Minibinder design against an archaeal molybdopterin synthase sulfur carrier subunit

The surface covered on this archaeal molybdopterin synthase sulfur carrier subunit is a largely nonpolar patch where strands meet helices, bordered by charged side chains. The binder is a helical protein of 89 residues. All structures and binding effects here are computed, and only experiments could confirm them.

Target: MDFQVHCESAVSGPDRSERRAIIVRVLFFGPLAESLGERQVEIPLEFGTTIAQLIERLGLDDFVSGGLRVAIDGNLVNEFDSAIKDSSELAFLPPVSGG

Starting binder: SPARFYIRFFARLFKKDPEVFEAAVKAIGSGTDEEAIKELPAEVAKLIVDEFEAVLESDPNLEASFQSSNSKYEKRQYSFYKSLKKLLQ

Folding the sequences together gives this model.
């Protein structure tokens, strides 16, 4: 790879290419995985994308309101307005029974 | 479904050209801005349209899904695509 971290045609204003996008692994479980035909995917996102924005973009707002749960790196989250970190793993988990 | 489209379209775009991916994400995220669309080079707009259409062809239910969608984000995606396609004609 490059150079003091860069180029491919890029200049050494260095690591800017890594900051343009983050890559996030998203896991789908249960009926959601079956409906989508995907159990996990790697998704590029713009730096600064929030969990709420990702939920909206994936069309999952109503599912989350209906009890679908979100976890990052194995930890359930209750706040969706924070930025997703590069290389995070987000899981969309089915609601608990009786929920 | 919105998730299937989003995952396929942006992943394809990113793999083809990360700069085009960023332009598309920015334009869709800020709403469909006709001035921003007109500023895109024709080859960038064509790549976006071609990848959008490739995903639609891979799943024929997706375009109908856009037409019946209540999602503001999905409406912005489809509107962006239609505007670019019109511009390229």
């Amino acid at each position: 790879m490059d150079f003091q971290v860069h180029c491919e045609s890029a200049v050494s204003g260095p690591d800017r290419s890594e900051r343009r996008a983050i890559i996030v692994r998203v896991l789908f479980f249960g009926p959601l995985a079956e409906s989508l035909g995907e159990r996990q995917v790697e998704i590029p996102l713009e730096f600064g994308t929030t969990i709420a924005q990702l939920i909206e973009r994936l069309g999952l707002d109503d599912f989350v309101s209906g009890g679908l749960r979100v976890a990052i790196d194995g930890n359930l989250v209750n706040e969706f307005d924070s930025a997703i970190k590069d290389s995070s793993e987000l899981a969309f988990l089915p609601p608990v029974s009786g929920g | 479904s919105p998730a299937r489209f989003y995952i396929r379209f942006f992943a394809r775009l990113f793999k083809k050209d990360p700069e085009v991916f960023e332009a598309a994400v920015k334009a869709i995220g800020s709403g469909t801005d006709e001035e921003a669309i007109k500023e895109l080079p024709a080859e960038v707009a064509k790549l976006i349209v071609d990848e959008f259409e490739a995903v639609l062809e891979s799943d024929p239910n997706l375009e109908a899904s856009f037409q019946s969608s209540n999602s503001k984000y999905e409406k912005r995606q489809y509107s962006f695509y239609k505007s670019l396609k019109k511009l390229l004609q």

Every replacement is in the binder. Each mutant is built on and compared with the reference, the highest-ranking design up to that point.

1. R4->A replaces a first-helix arginine that lies against target L36 and hydrogen bonds to its backbone. The mutant ranks lower. Alanine only grazes L36 and cannot make the side-chain bond, which probably explains the drop. Binder E22 also loses its salt bridge to target R20.

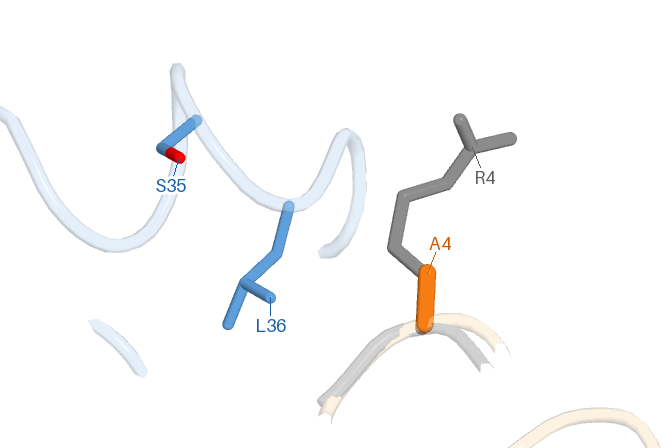
R4->A near target S35 and L36, with the old side chain gray, the new one orange and target residues blue. The close-ups each come from a single predicted structure, whose polar contacts are dashed; the text goes by what most predictions agree on, which may be fewer bonds.

2. Y6->F removes the hydroxyl from a first-helix tyrosine that contacts target I43, L45, R57 and L58 and hydrogen bonds to R57. Predicted affinity is much lower. The binder cannot be placed reliably, suggesting that the hydrogen bond helps anchor this version of the design.

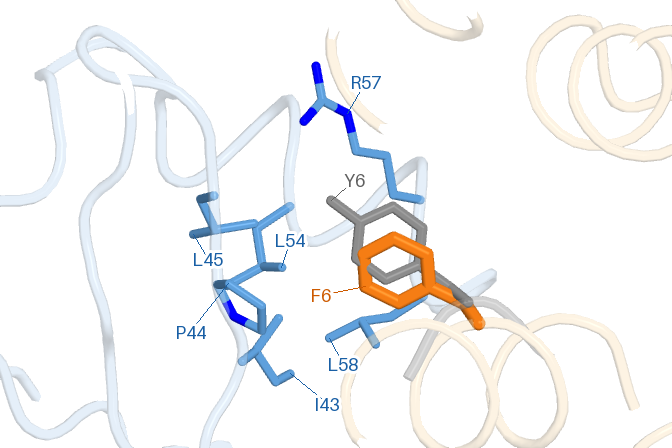
Y6->F with target I43, L45, L54, R57 and L58.

3. Y6->M puts a flexible, nonpolar chain at the same site beside target R57. This mutant ranks far lower, and its placement is uncertain. Methionine offers neither ring nor hydroxyl, so greasy bulk alone seems insufficient here.

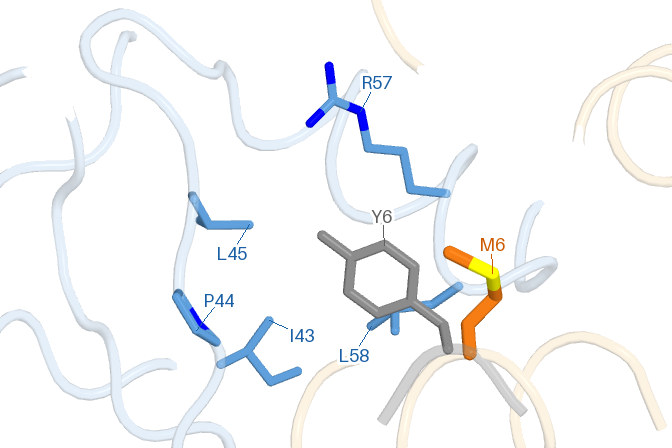
Y6->M with target I43, L45, R57 and L58.

4. F21->L changes a second-helix ring resting on target P44 and L45. Predicted affinity falls sharply, and no dependable binding arrangement emerges. Leucine may be too small to supply the broad face that an aromatic ring presents to proline.

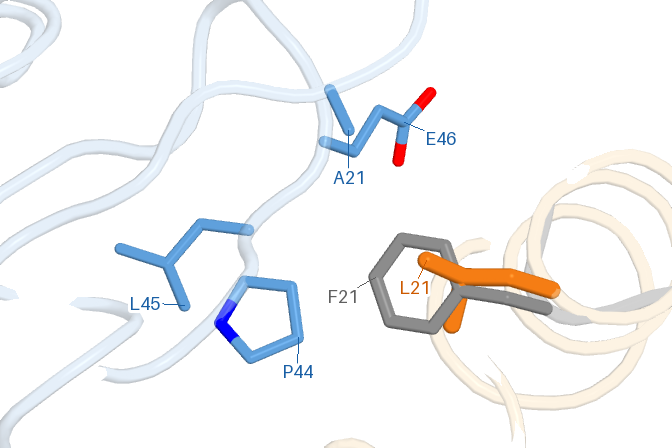
F21->L, overlaid on the earlier pose, near target P44 and L45.

5. Y6->I, I7->F and A11->Y alter the first helix together. Y6 bonds to target R57, I7 nestles among target F28, V41, I43 and L58, and A11 brushes target P44. The mutant ranks much lower, with no trustworthy placement. Crowding and the missing hydroxyl are plausible causes, but they cannot be separated.

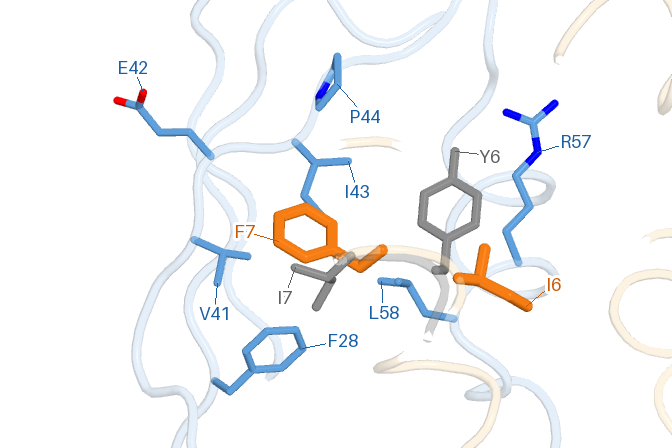
Y6->I and I7->F, overlaid on the earlier pose, near target F28, V41, I43, R57 and L58.

6. I7->Y changes only the isoleucine in the pocket of target F28, V41, I43 and L58. Predicted affinity is lower, and the binder's position becomes uncertain. A long ring with a polar tip probably fits this nonpolar hollow poorly.

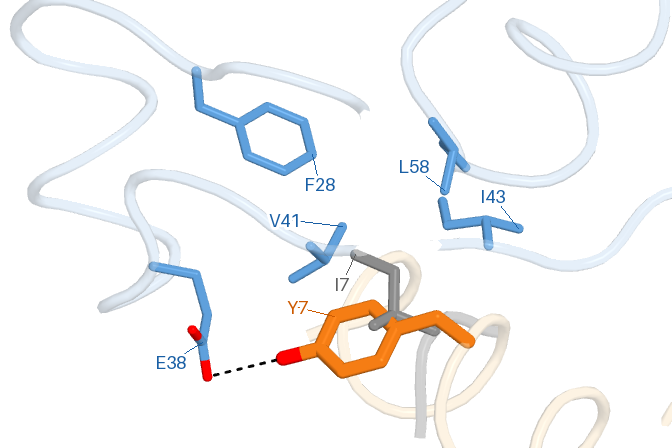
I7->Y with target F28, V41, I43 and L58.

7. P2->Y, R8->L and F14->E span the first helix. P2 meets target G59, R8 skims target E38, and F14 covers target A21, I23 and P44. The combination ranks far lower and yields no reliable complex. Putting a charge on the nonpolar patch is a likely cost, though the other replacements may contribute.

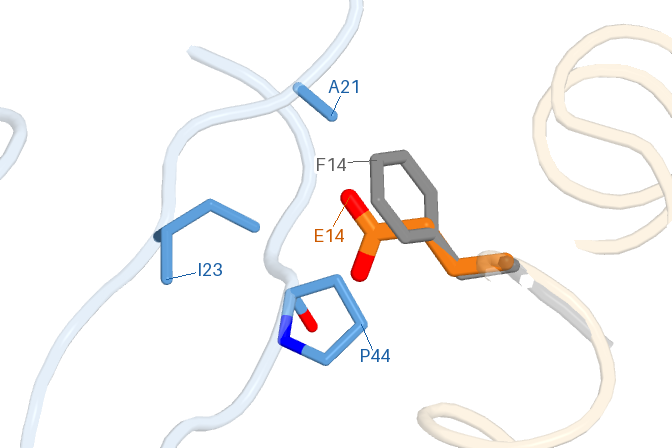
F14->E, overlaid on the earlier pose, near target A21, I23 and P44.

8. G29->E adds a side chain at a second-helix position with no consistent target contact. The mutant ranks higher and becomes the reference. Glutamate forms a salt bridge with target R57, which apparently outweighs both the nearby negative charge of target E46 and the loss of binder E22's contact with target R20. Replacing glycine may also steady the helix.

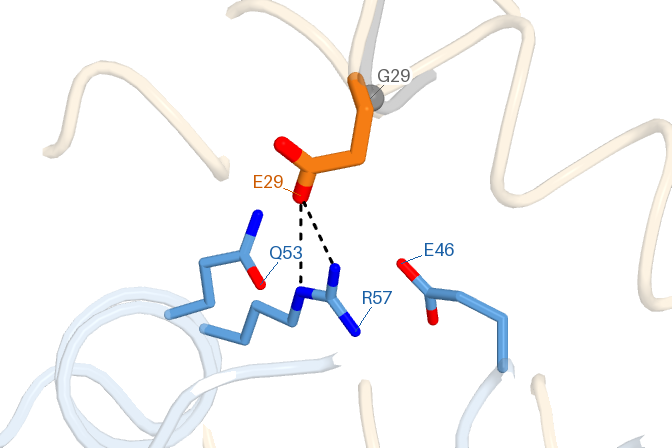
G29->E with target E46, Q53 and R57.

9. F14->K substitutes lysine for the ring over target A21, I23 and P44. Predicted affinity is far lower, with no well-defined placement. Together with the glutamate-containing mutant, this suggests that the patch wants nonpolar cover and accepts neither charge.

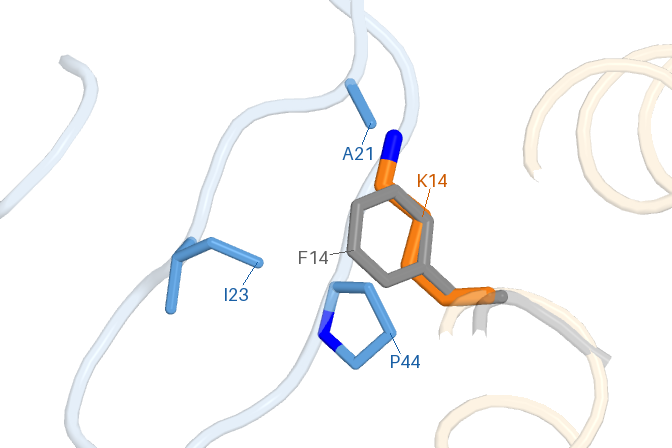
F14->K, overlaid on the earlier pose, near target A21, I23 and P44.

10. E29->T replaces the glutamate paired with target R57 and close to target E46. The mutant ranks much lower. Threonine scarcely reaches R57, and binder P2 loses contact with target G59. The salt bridge appears to matter more than relief from repulsion, and threonine's weaker helix preference may add to the cost.

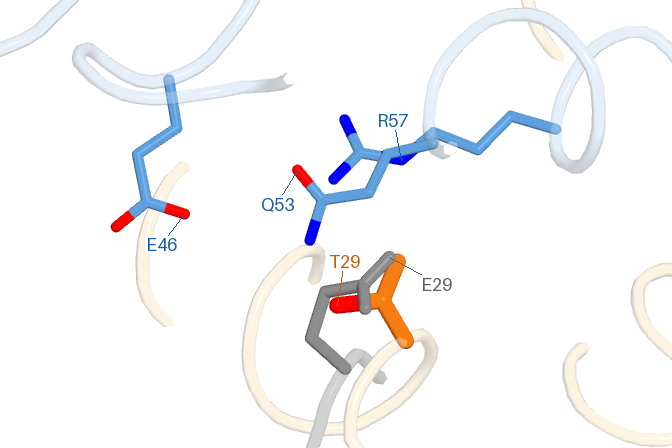
E29->T with target E46, Q53 and R57.

11. Y6->F, F10->S and S71->N come together. In the reference, Y6 contacts target L45, R57 and L58 and hydrogen bonds to R57, F10 grazes target P44, and the loop residue S71 has no regular partner. Predicted affinity is much higher, and all three replacements join E29 in the new reference. F6 lies against target I43, L54, R57 and L58, S10 sits on target P44, and N71 hydrogen bonds to the backbone of target E56. No single replacement can take the credit. Y6->F alone ranks far lower in the starting design, so its effect seems to depend on context: E29 now supplies a polar partner for R57, and the smaller S10 may let the helix settle closer.

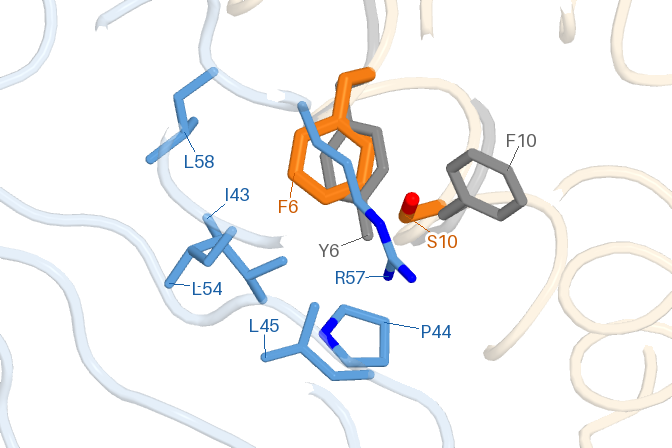
Y6->F and F10->S with target I43, P44, L54, R57 and L58.

12. F80->L changes a sixth-helix residue that makes no lasting contact with the target. The ranking is essentially unchanged, and the reference stays. Leucine also remains clear of the target, and binder Y73 loses its contact with target E56 at no evident cost.

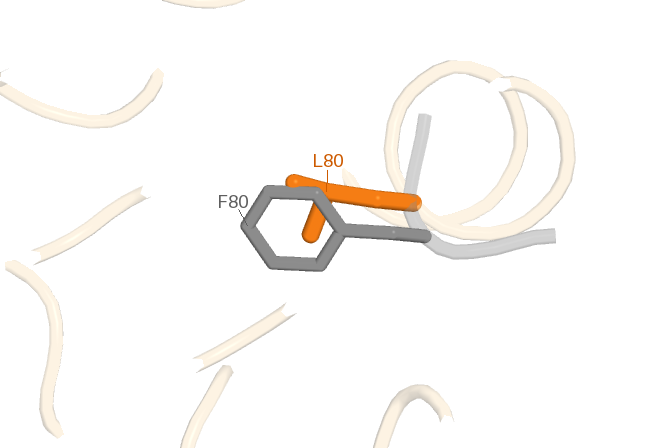
F80->L, with no target residue close enough to draw.

13. A64->K introduces a charge in the fifth helix, away from the interface. Predicted affinity is about the same. Lysine finds no target partner either, so it has little apparent means of influencing binding.

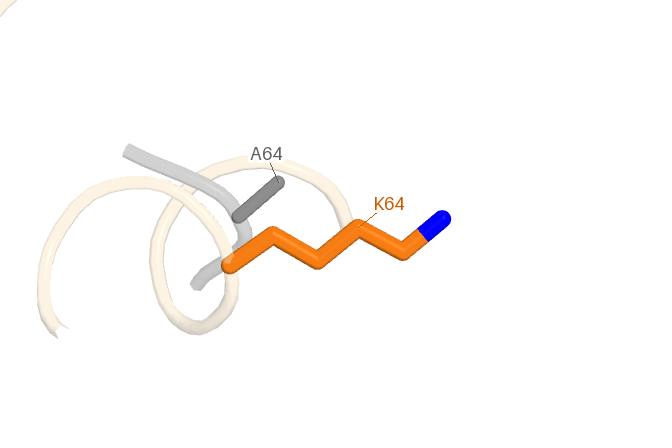
A64->K, with no target residue within drawing range.

14. V25->S makes a second-helix residue beside target E46 smaller and polar. The mutant ranks level with the reference. Serine keeps that contact, while binder E22 gains contacts with target E46 and the F47 backbone, and binder E29 reaches target Q53. These additions bring no net predicted benefit.

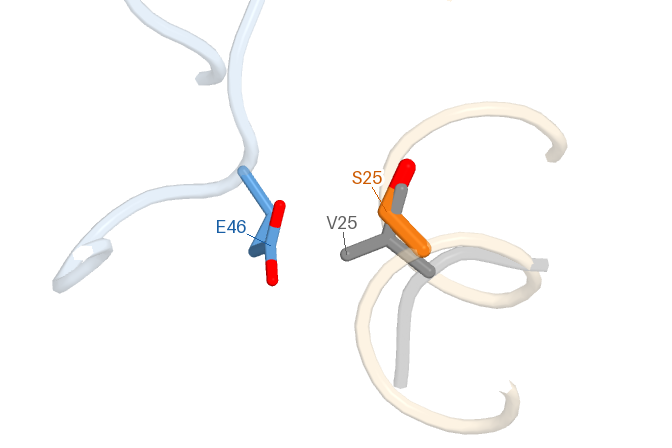
V25->S near target E46, with the old binder overlaid on the new pose.

15. K26->R exchanges a second-helix lysine whose backbone hydrogen bonds to target E46. Predicted affinity holds steady. Arginine lies along E46 and bonds to the backbone of target F47, while binder P2 loses target G59. One polar contact seems to substitute for another.

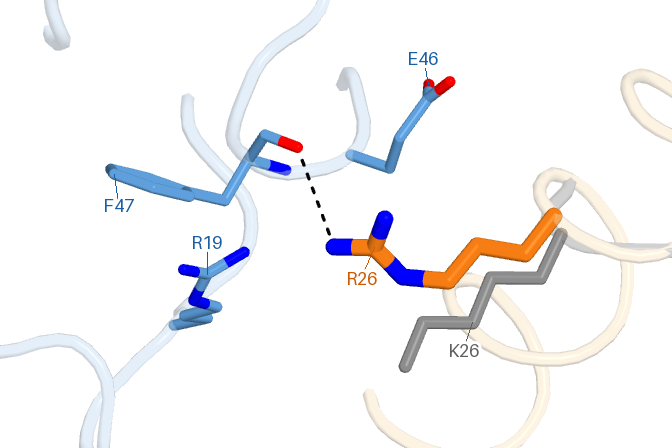
K26->R with target R19, E46 and F47.

16. E22->V replaces a second-helix glutamate that now touches target R20 and hydrogen bonds to the backbone of target A21. The ranking hardly moves, so the reference is again retained. Valine contacts target R20, A21 and E46, and this packing may make up for the missing bond.

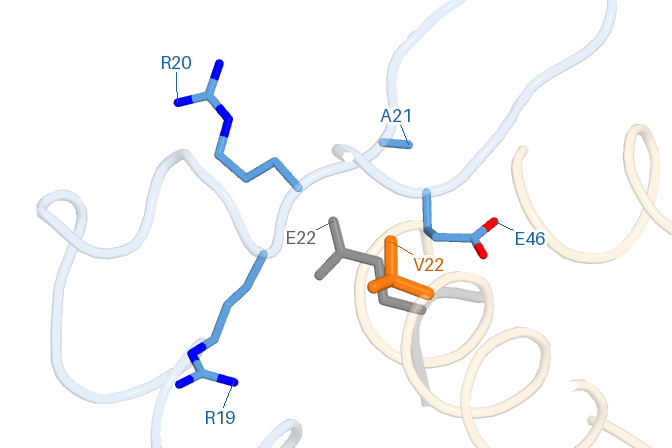
E22->V near target R20, A21 and E46, with the old binder overlaid on the new pose.

17. R4->L, A11->T and F14->Y all fall in the first helix. R4 bonds to the backbone of target S35 and L36, A11 lightly touches target P44, and F14 covers target A21, I23 and P44. The mutant ranks lower. L4 only brushes L36, T11 skims target E42 and P44, and Y14 keeps the ring's contacts. Losing the arginine's bonds would fit the R4->A result, but that replacement is not isolated here.

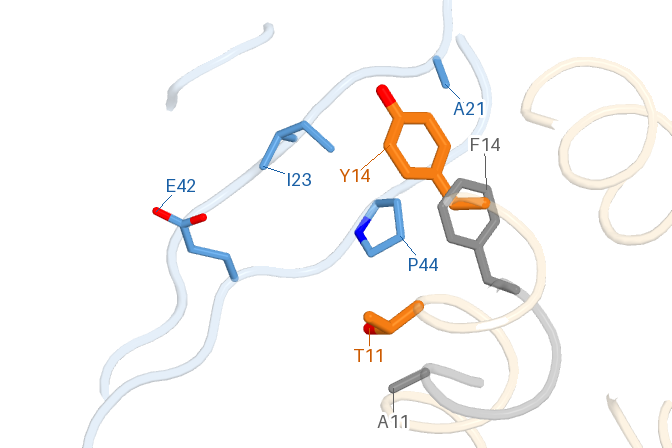
A11->T and F14->Y with target A21, I23, E42 and P44.

18. I7->L swaps isomers in the pocket of target F28, V41, I43 and L58. Predicted affinity is lower. Leucine keeps I43 and L58 but misses F28 and V41, and binder P2 loses target G59. New second-helix contacts with target E46, F47 and Q53 do not compensate, suggesting that isoleucine's branching pattern matters.

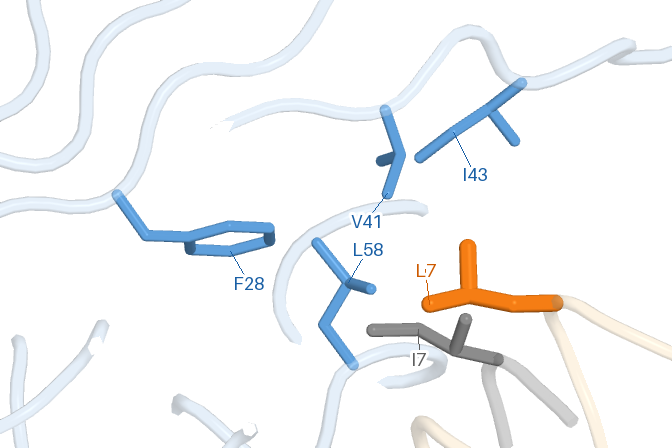
I7->L with target F28, V41, I43 and L58.

The best design is mutant 11, carrying Y6->F, F10->S, G29->E and S71->N. It ranks far higher than the start, and its interface is predicted with confidence.

Final binder: SPARFFIRFSARLFKKDPEVFEAAVKAIESGTDEEAIKELPAEVAKLIVDEFEAVLESDPNLEASFQSSNNKYEKRQYSFYKSLKKLLQ

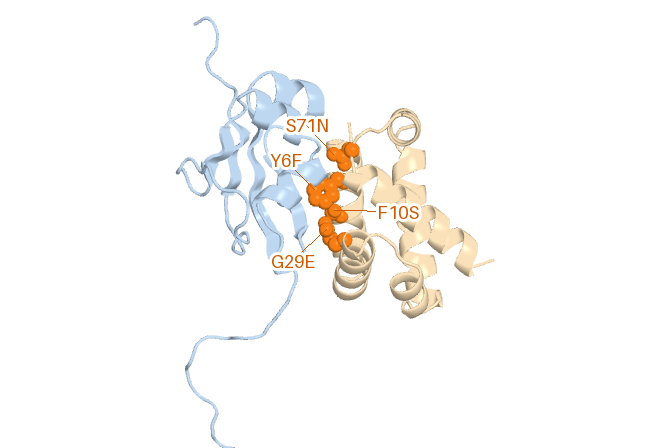
The final complex, with the target pale blue, the binder pale orange and side chains that differ from the start as orange spheres.

The predictions favor a closely fitted nonpolar center: binder I7 in the pocket of target F28, V41, I43 and L58, F14 over target A21, I23 and P44, and F21 against target P44 and L45. Position 6 favors a ring, tyrosine in the starting context or phenylalanine alongside S10, E29 and N71.

Around that center, the predictions favor binder R4 bonding to the backbone of target S35 and L36, and E29 pairing with target R57. Binder N71, Y73 and R76 also engage target E56 in the final model, though their separate contributions are unknown. Binder positions 22, 25, 26, 64 and 80 tolerate the replacements tried. The changes to avoid are leucine or tyrosine at 7, charge at 14, leucine at 21, and loss of the polar contacts at 4 and 29.